# A nanobody against LYR motif-containing protein 9

The starting design is a nanobody (VHH) that rests its CDR2 loop against a helical surface of the target, LYR motif-containing protein 9. Nothing here has been tested in an assay: all structures and effects on binding are a model's predictions.

Target sequence: MAPLPGAELVQRPLQLYRYLLRCCQQLPTKGIQQHYKHAVRQSFRVHSDEDNPERIQQIIKRAIEDADWIMNKLRMVPVEEATSQLLPSSRS

Starting nanobody: QLQLVESGGGLVQAGGSMRLSCAASGTDSDAPMGWHRQAPGKQRELVAKILVFLIFYDDSVKGRFTISRDNTKNTVYLQMNSLKVEDTAVYYCAADRSGTGRPGYWGQGTQVTVSS

This is the structural model for those sequences.
Amino acid sequence: MAPLPGAELVQRPLQLYRYLLRCCQQLPTKGIQQHYKHAVRQSFRVHSDEDNPERIQQIIKRAIEDADWIMNKLRMVPVEEATSQLLPSSRS
Amino acid sequence: QLQLVESGGGLVQAGGSMRLSCAASGTDSDAPMGWHRQAPGKQRELVAKILVFLIFYDDSVKGRFTISRDNTKNTVYLQMNSLKVEDTAVYYCAADRSGTGRPGYWGQGTQVTVSS
């Protein structure tokens, strides 16, 4: 599952916080949801003293990419270990 | 470009602790970095990944392993506690410079052997 709709509207830290908590709700188990809610809170504490606007926007962008990566990693139907590289050409 | 050098591996007793280091050389980057491991006869598996904002751990190591980053040294660490014999593997540092979610850069690996 991709990140929730509205990621392009996330411009400020509080919006990011709320967005990431909503993303946690999509995770497959309560245990994993609670783990990542804690991780989100801890990450905001770690970055709380950042006040450079360009760095803040960079962090927001990367935080959304991180959430997308984690959500795909945890929600994916396991891709069987096939020996072929059958990637559809629809990516073009 | 980006080169990764692991260190810190070796022999340790079950229940013990060990810290791995991965020094990155090249342009400073907040690229996602992580640790993978490969035990003999098994496929390489992701152990932990420190992303830009979030951290991922495989379920088998949650609570025992901690990944961290020191940006002043361009170094990522894996603190491994309560080690088990099944943690025996070659541990590889990896980086995803492009942001594609797939590591494009790999270190040479460092052996971790946990004895009972």

Residues are numbered sequentially along each chain, without an antibody numbering scheme. In the binder's CDR2, F53 reaches among target L20, S43, F44, H47, I59 and A63, while V52 lies against target R62. Binder L51 and L54 both meet target D66 and I70, and the backbone of binder residues 52 to 54 hydrogen-bonds to that same aspartate. Nearby, binder L46, K49, L51 and F56 gather around target W69.

## 1. V52L

With leucine for V52 in CDR2, the design is expected to be a weaker binder than the start. The valine leans on target R62 while its backbone bonds to target D66. The leucine variant cannot be placed reliably, perhaps because the longer side chain fits poorly here. The start remains the parent sequence, the best so far and the basis for the next replacement.

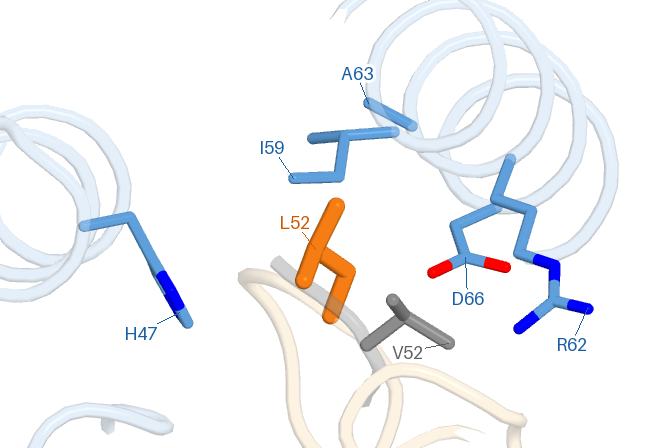
V52L, with the old side chain in gray, the new one in orange, and target H47, I59, R62, A63 and D66 in blue. Dashes in these pictures mark polar contacts in a single prediction; some don't hold up in repeat predictions, and the text doesn't count them.

## 2. L51G

Reducing L51 in CDR2 to glycine gives what is expected to be a far stronger binder. The leucine rests against target D66, W69 and I70, whereas glycine only grazes D66, and the nanobody shifts. Binder D28 gains a salt bridge to target R62, binder P32 meets the same arginine, and binder V52 reaches target A63. Binder F53 leaves target S43 and F44 and now lies among target L20, Y36, A39, V40, A63, D66, A67 and I70.

Less bulk, or glycine's greater backbone freedom, probably lets the loop settle more favorably. A side chain can make contacts of its own and still obstruct a better fit. L51G enters the parent sequence.

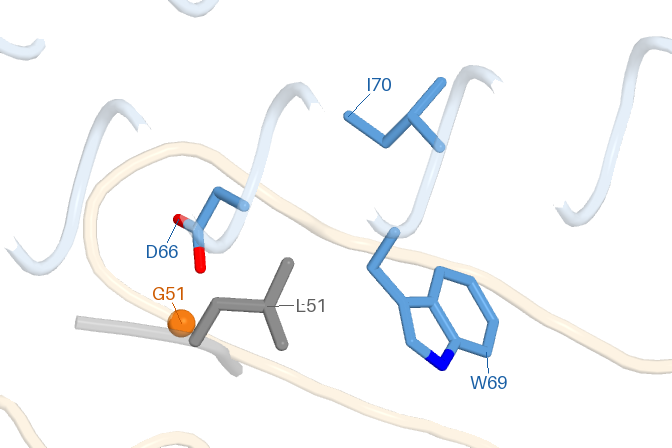
L51G beside target D66, W69 and I70.

## 3. V52L

On the new parent sequence, the V52L design is expected to be a much weaker binder. Valine now touches target A63 as well as R62 and keeps its backbone bond to target D66. With leucine, the model finds no dependable arrangement, which suggests that the shifted loop still needs the compact, beta-branched valine.

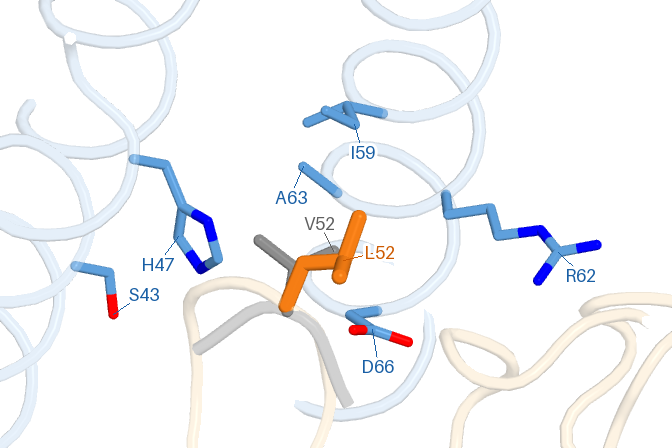
V52L among target S43, H47, I59, R62, A63 and D66.

## 4. I55P

Proline replaces I55 in CDR2, and a far weaker binder is expected. The isoleucine engages target Y36 through a backbone hydrogen bond, while the variant's position is uncertain. Proline lacks an amide hydrogen and restricts the backbone, so it may distort the stretch that presents this bond. I55 stays.

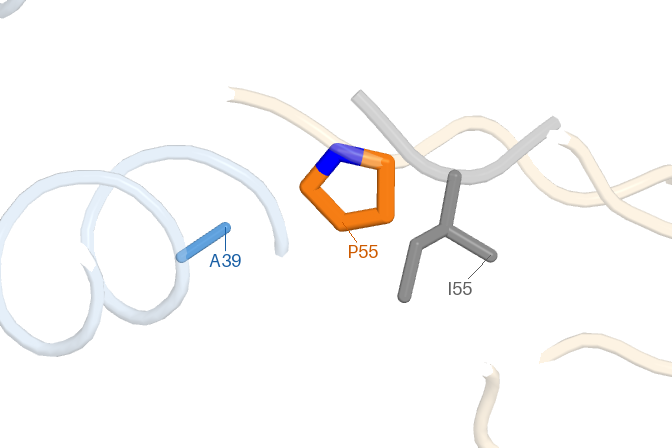
I55P near target A39.

## 5. F53V

The CDR2 replacement F53V is expected to make a much weaker binder. Phenylalanine fills a largely nonpolar pocket that includes target L20, V40, A63 and I70. Valine is also hydrophobic but probably too short to span that space, and no convincing complex emerges. The parent sequence keeps F53.

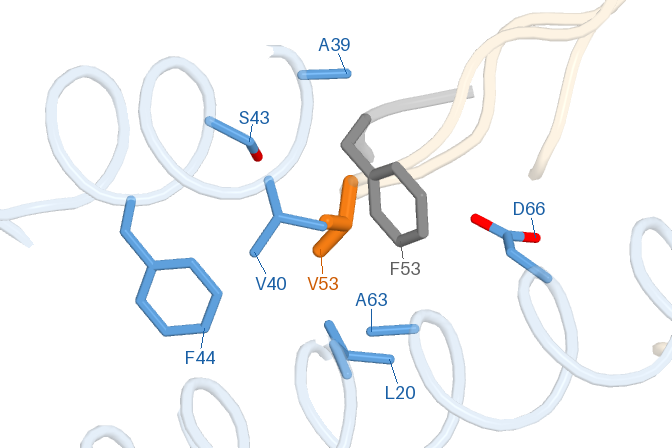
F53V with target L20, A39, V40, S43, F44, A63 and D66.

## 6. V52L and I55P

Carrying both V52L and I55P, this design is expected to be a far weaker binder. In the parent sequence, V52 fits against target R62 and A63, and the backbone of I55 bonds to target Y36. The double variant has no reliable placement. Each replacement is damaging alone, and neither rescues the other.

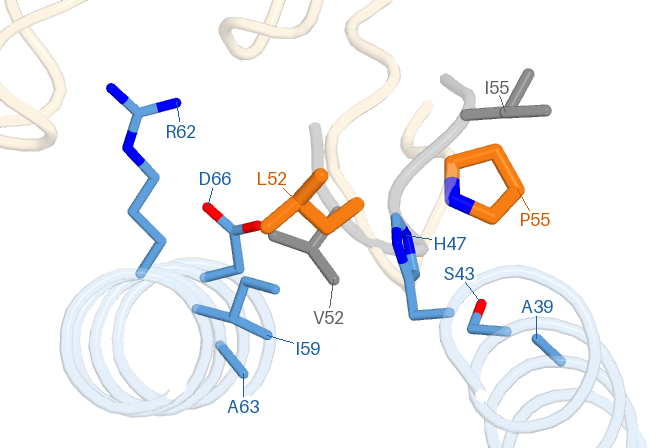
V52L and I55P with target A39, S43, H47, I59, R62, A63 and D66.

## 7. L54P

A much weaker binder is expected when proline takes the place of L54 in CDR2. Leucine lies against target Y36, D66, W69 and I70, and its backbone bonds to D66. The model cannot settle the variant on the target. Proline plausibly sacrifices both the nonpolar reach and the amide hydrogen that an aspartate can accept, and L54 is retained.

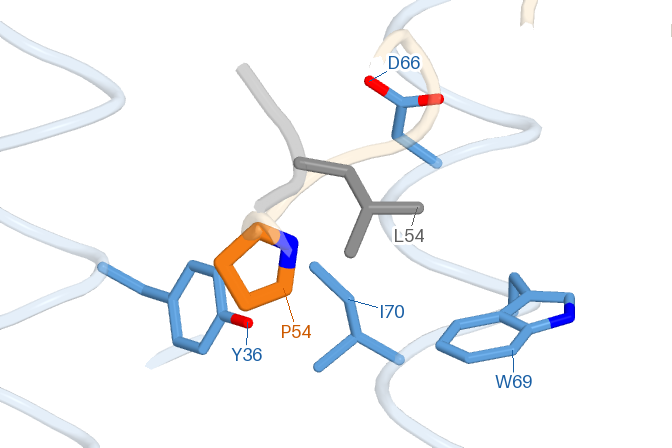
L54P laid onto the parent's pose, with target Y36, D66, W69 and I70.

## 8. A31R

With arginine for A31 in CDR1, the design is expected to be a stronger binder. Alanine hardly reaches target R62, whereas arginine lies against it, although this brings like charges together. In the binder's CDR3, S98 gains a hydrogen bond to target R62 as the backbone of binder R97 loses its own, and the backbone of binder G101 bonds to target W69.

Charge alone would argue against this replacement. The added contact and the rearranged CDR3 bonds may outweigh the repulsion. A31R is carried forward.

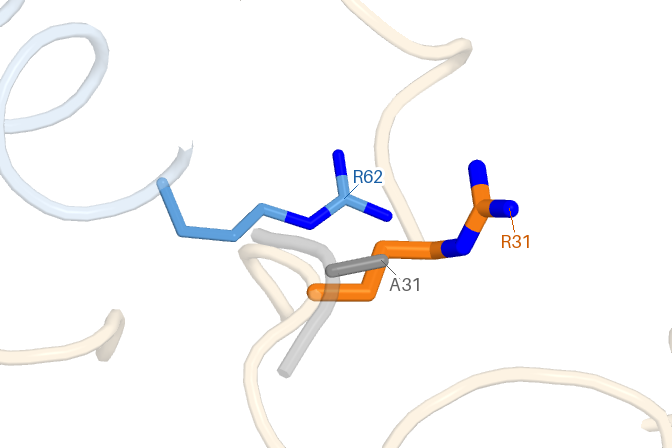
A31R next to target R62.

## 9. F56H and S98E

Together, F56H in CDR2 and S98E in CDR3 are expected to yield a stronger binder. Histidine preserves the phenylalanine's contacts with target W69 and K73. Glutamate turns the serine's hydrogen bond with target R62 into a salt bridge, though it sits near the similarly charged target E65. Binder D30 also gains a salt bridge to target R62, binder R31 ceases to rest on that arginine, and binder D28 exchanges simple contact with target Q58 for a hydrogen bond.

Better charge pairing around target R62 is a reasonable explanation, but neither replacement is tried alone, so the credit cannot be divided. Both join the parent sequence.

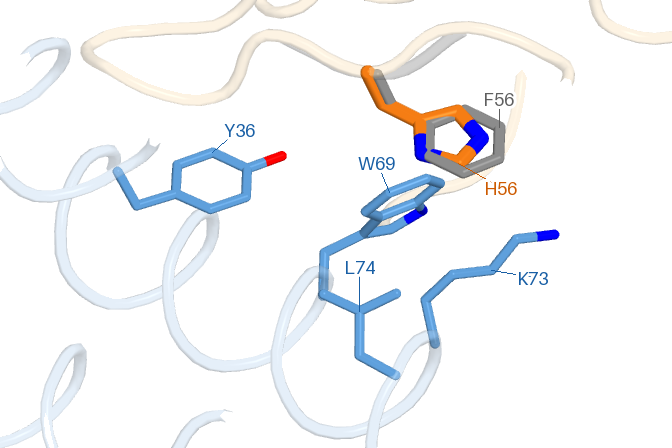
F56H with target Y36, W69, K73 and L74.

## 10. D30T

Threonine in place of D30 in CDR1 leaves predicted binding about the same. The aspartate's salt bridges to target R55 and R62 give way to a hydrogen bond with R62. Meanwhile, binder S29 bonds to target R55, and binder E98 pairs with target K61. These gains may offset the loss, and the parent sequence keeps D30.

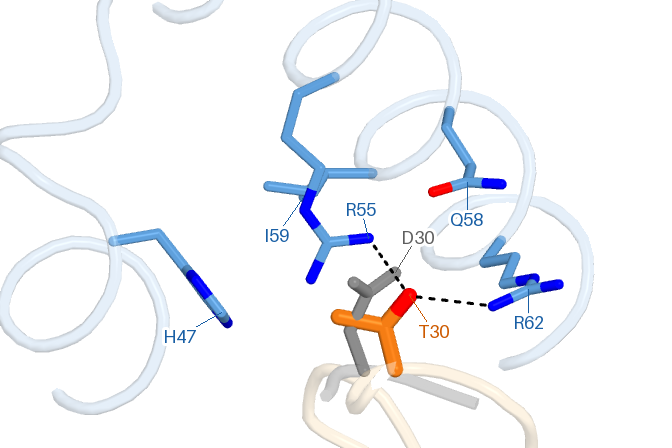
D30T with target H47, R55, Q58, I59 and R62.

## 11. I55P

Applied to the current parent sequence, I55P is again expected to produce a far weaker binder. Isoleucine now touches target H35, and its backbone bonds to target H35 and Y36. The proline variant gives no trustworthy complex, consistent with a need for this backbone geometry in both settings.

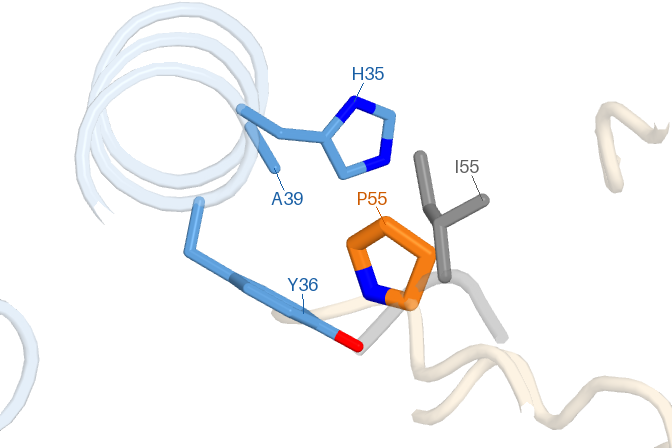
I55P beside target H35, Y36 and A39.

## 12. L54G

The design with glycine for L54 is expected to be a much weaker binder. It lacks the side chain that meets target Y36, D66, W69 and I70, and its placement is unresolved. Unlike proline, glycine retains an amide hydrogen. That both fare badly suggests that leucine's nonpolar bulk matters, although either could also disturb the loop's shape.

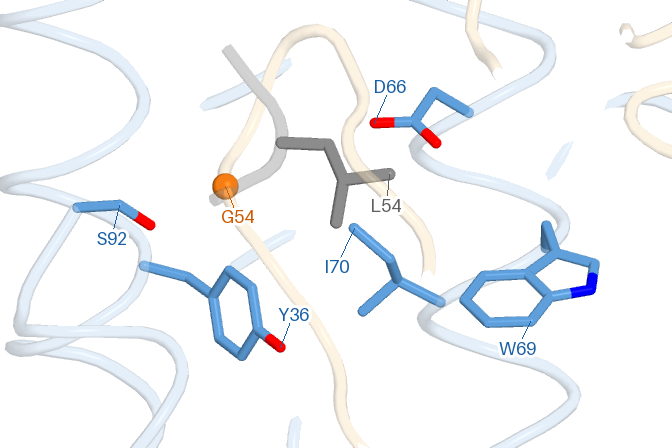
L54G with target Y36, D66, W69 and I70.

## 13. R31Y

Exchanging R31 for tyrosine is expected to give a weaker binder. Tyrosine removes the positive charge near target R62 and only brushes that residue. However, binder D30 and E98 lose their salt bridges to it, and the backbone bond from binder R97 returns. Binder E98 also leaves the vicinity of target E65. Relief from like charges apparently does not repay the lost pairings, so R31 may help indirectly, by favoring the arrangement that allows them. It stays.

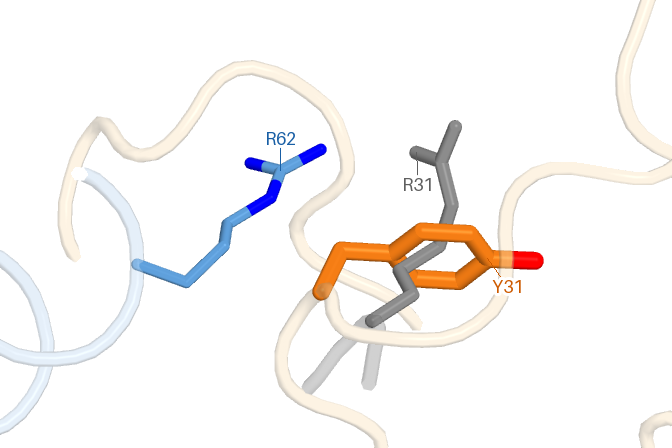
R31Y next to target R62.

## 14. D28E and R31D

The CDR1 replacements D28E and R31D make a design that is expected to be a weaker binder. Binder D31 forms the salt bridge with target R62 that its charge invites. Binder E28, however, keeps only the bridge to target R55, giving up the aspartate's bonds to target Q58 and R62. Binder E98 loses its bridge to target R62 as the backbone bond from binder R97 reappears, and binder G101 loses its bond to target W69.

The new ion pair seems not to cover the wider losses. The change around binder E98 echoes R31Y, but either replacement could be responsible, and neither is kept.

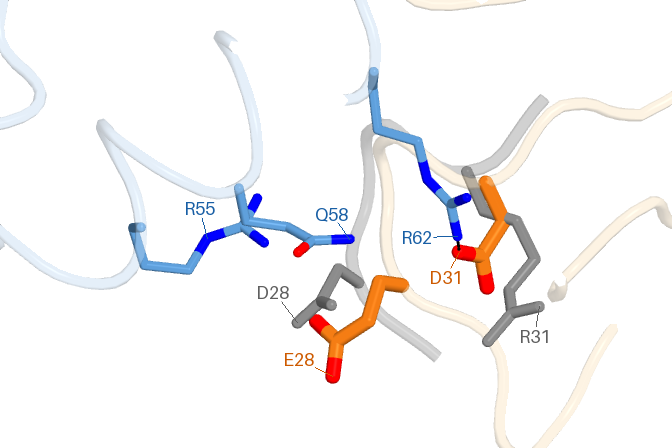
D28E and R31D with target R55, Q58 and R62.

## 15. V52L and E98Y

When V52L is combined with E98Y, a far weaker binder is expected. In the parent sequence, V52 nestles against target I59, R62 and A63, with backbone bonds to target S43 and D66, while binder E98 pairs with target R62. The variant cannot be positioned with confidence. Tyrosine cannot form that salt bridge, but V52L is already harmful alone in earlier designs, so the effect of E98Y remains unknown.

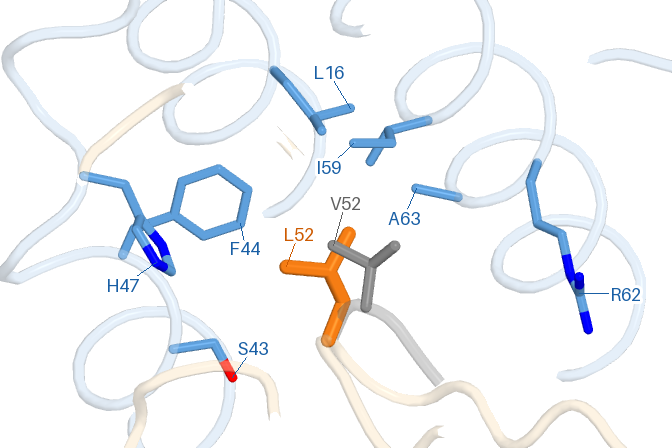
V52L with target L16, S43, F44, H47, I59, R62 and A63.

## 16. D28I

Isoleucine for D28 is expected to leave a much weaker binder. The aspartate forms salt bridges with target R55 and R62 and a hydrogen bond with target Q58. A hydrocarbon side chain can supply none of these, which probably explains why the model finds no secure fit. D28 remains.

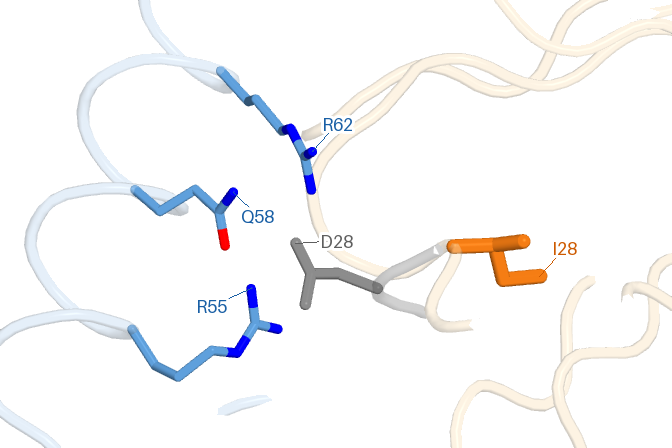
D28I laid onto the parent's pose, with target R55, Q58 and R62.

## 17. F53R

With arginine replacing F53, the design is expected to be a far weaker binder. The phenyl ring sits among nonpolar target residues such as L20, V40, A63 and I70, and the variant has no well-defined place on the target. Burying a charge there is likely to be costly, even with target D66 nearby. Taken with F53V, this suggests that the pocket needs both size and nonpolar character.

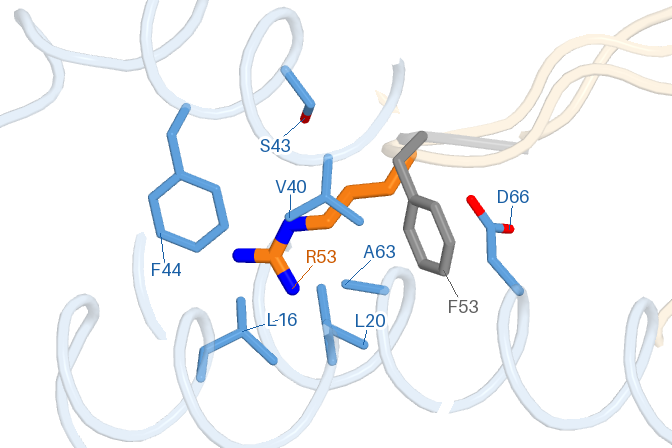
F53R laid onto the parent's pose, with target L16, L20, V40, S43, F44, A63 and D66.

## The resulting nanobody

Design 9, carrying A31R, L51G, F56H and S98E, is the best overall. It is expected to be a far stronger binder than the start, and its interface is modelled with confidence.

Final sequence: QLQLVESGGGLVQAGGSMRLSCAASGTDSDRPMGWHRQAPGKQRELVAKIGVFLIHYDDSVKGRFTISRDNTKNTVYLQMNSLKVEDTAVYYCAADREGTGRPGYWGQGTQVTVSS

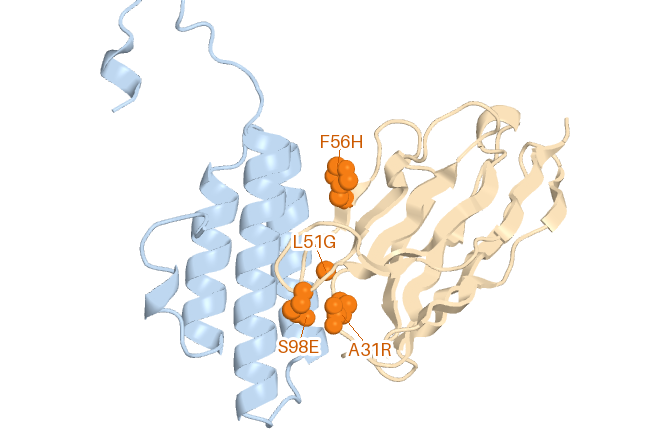
The whole final complex, with the target in pale blue, the binder in pale orange, and side chains that differ from the start as orange spheres.

## What this target wants from a binder

The predictions favor a closely fitted, nonpolar CDR2 segment: compact valine at 52, large aromatic phenylalanine at 53 and leucine at 54. Its backbone matters too, bonding to target D66 and, through binder I55, to target H35 and Y36. Glycine is strongly preferred to leucine at binder position 51, apparently because it lets this segment seat itself. Alongside, binder L46, K49, H56 and G101 engage target W69.

Around target R55 and R62, the predictions favor acidic partners, most clearly aspartate at binder position 28, while position 30 accepts threonine about as well as aspartate. Glutamate at binder position 98 and histidine at 56 are supported only as a pair. Arginine is the best residue tried at binder position 31 despite the neighboring positive charge, so a charge is best judged with the surrounding network in view.

The changes that the predictions disfavor in the binder are leucine at 52, a small or charged residue at 53, glycine or proline at 54, proline at 55, and a nonpolar residue at 28.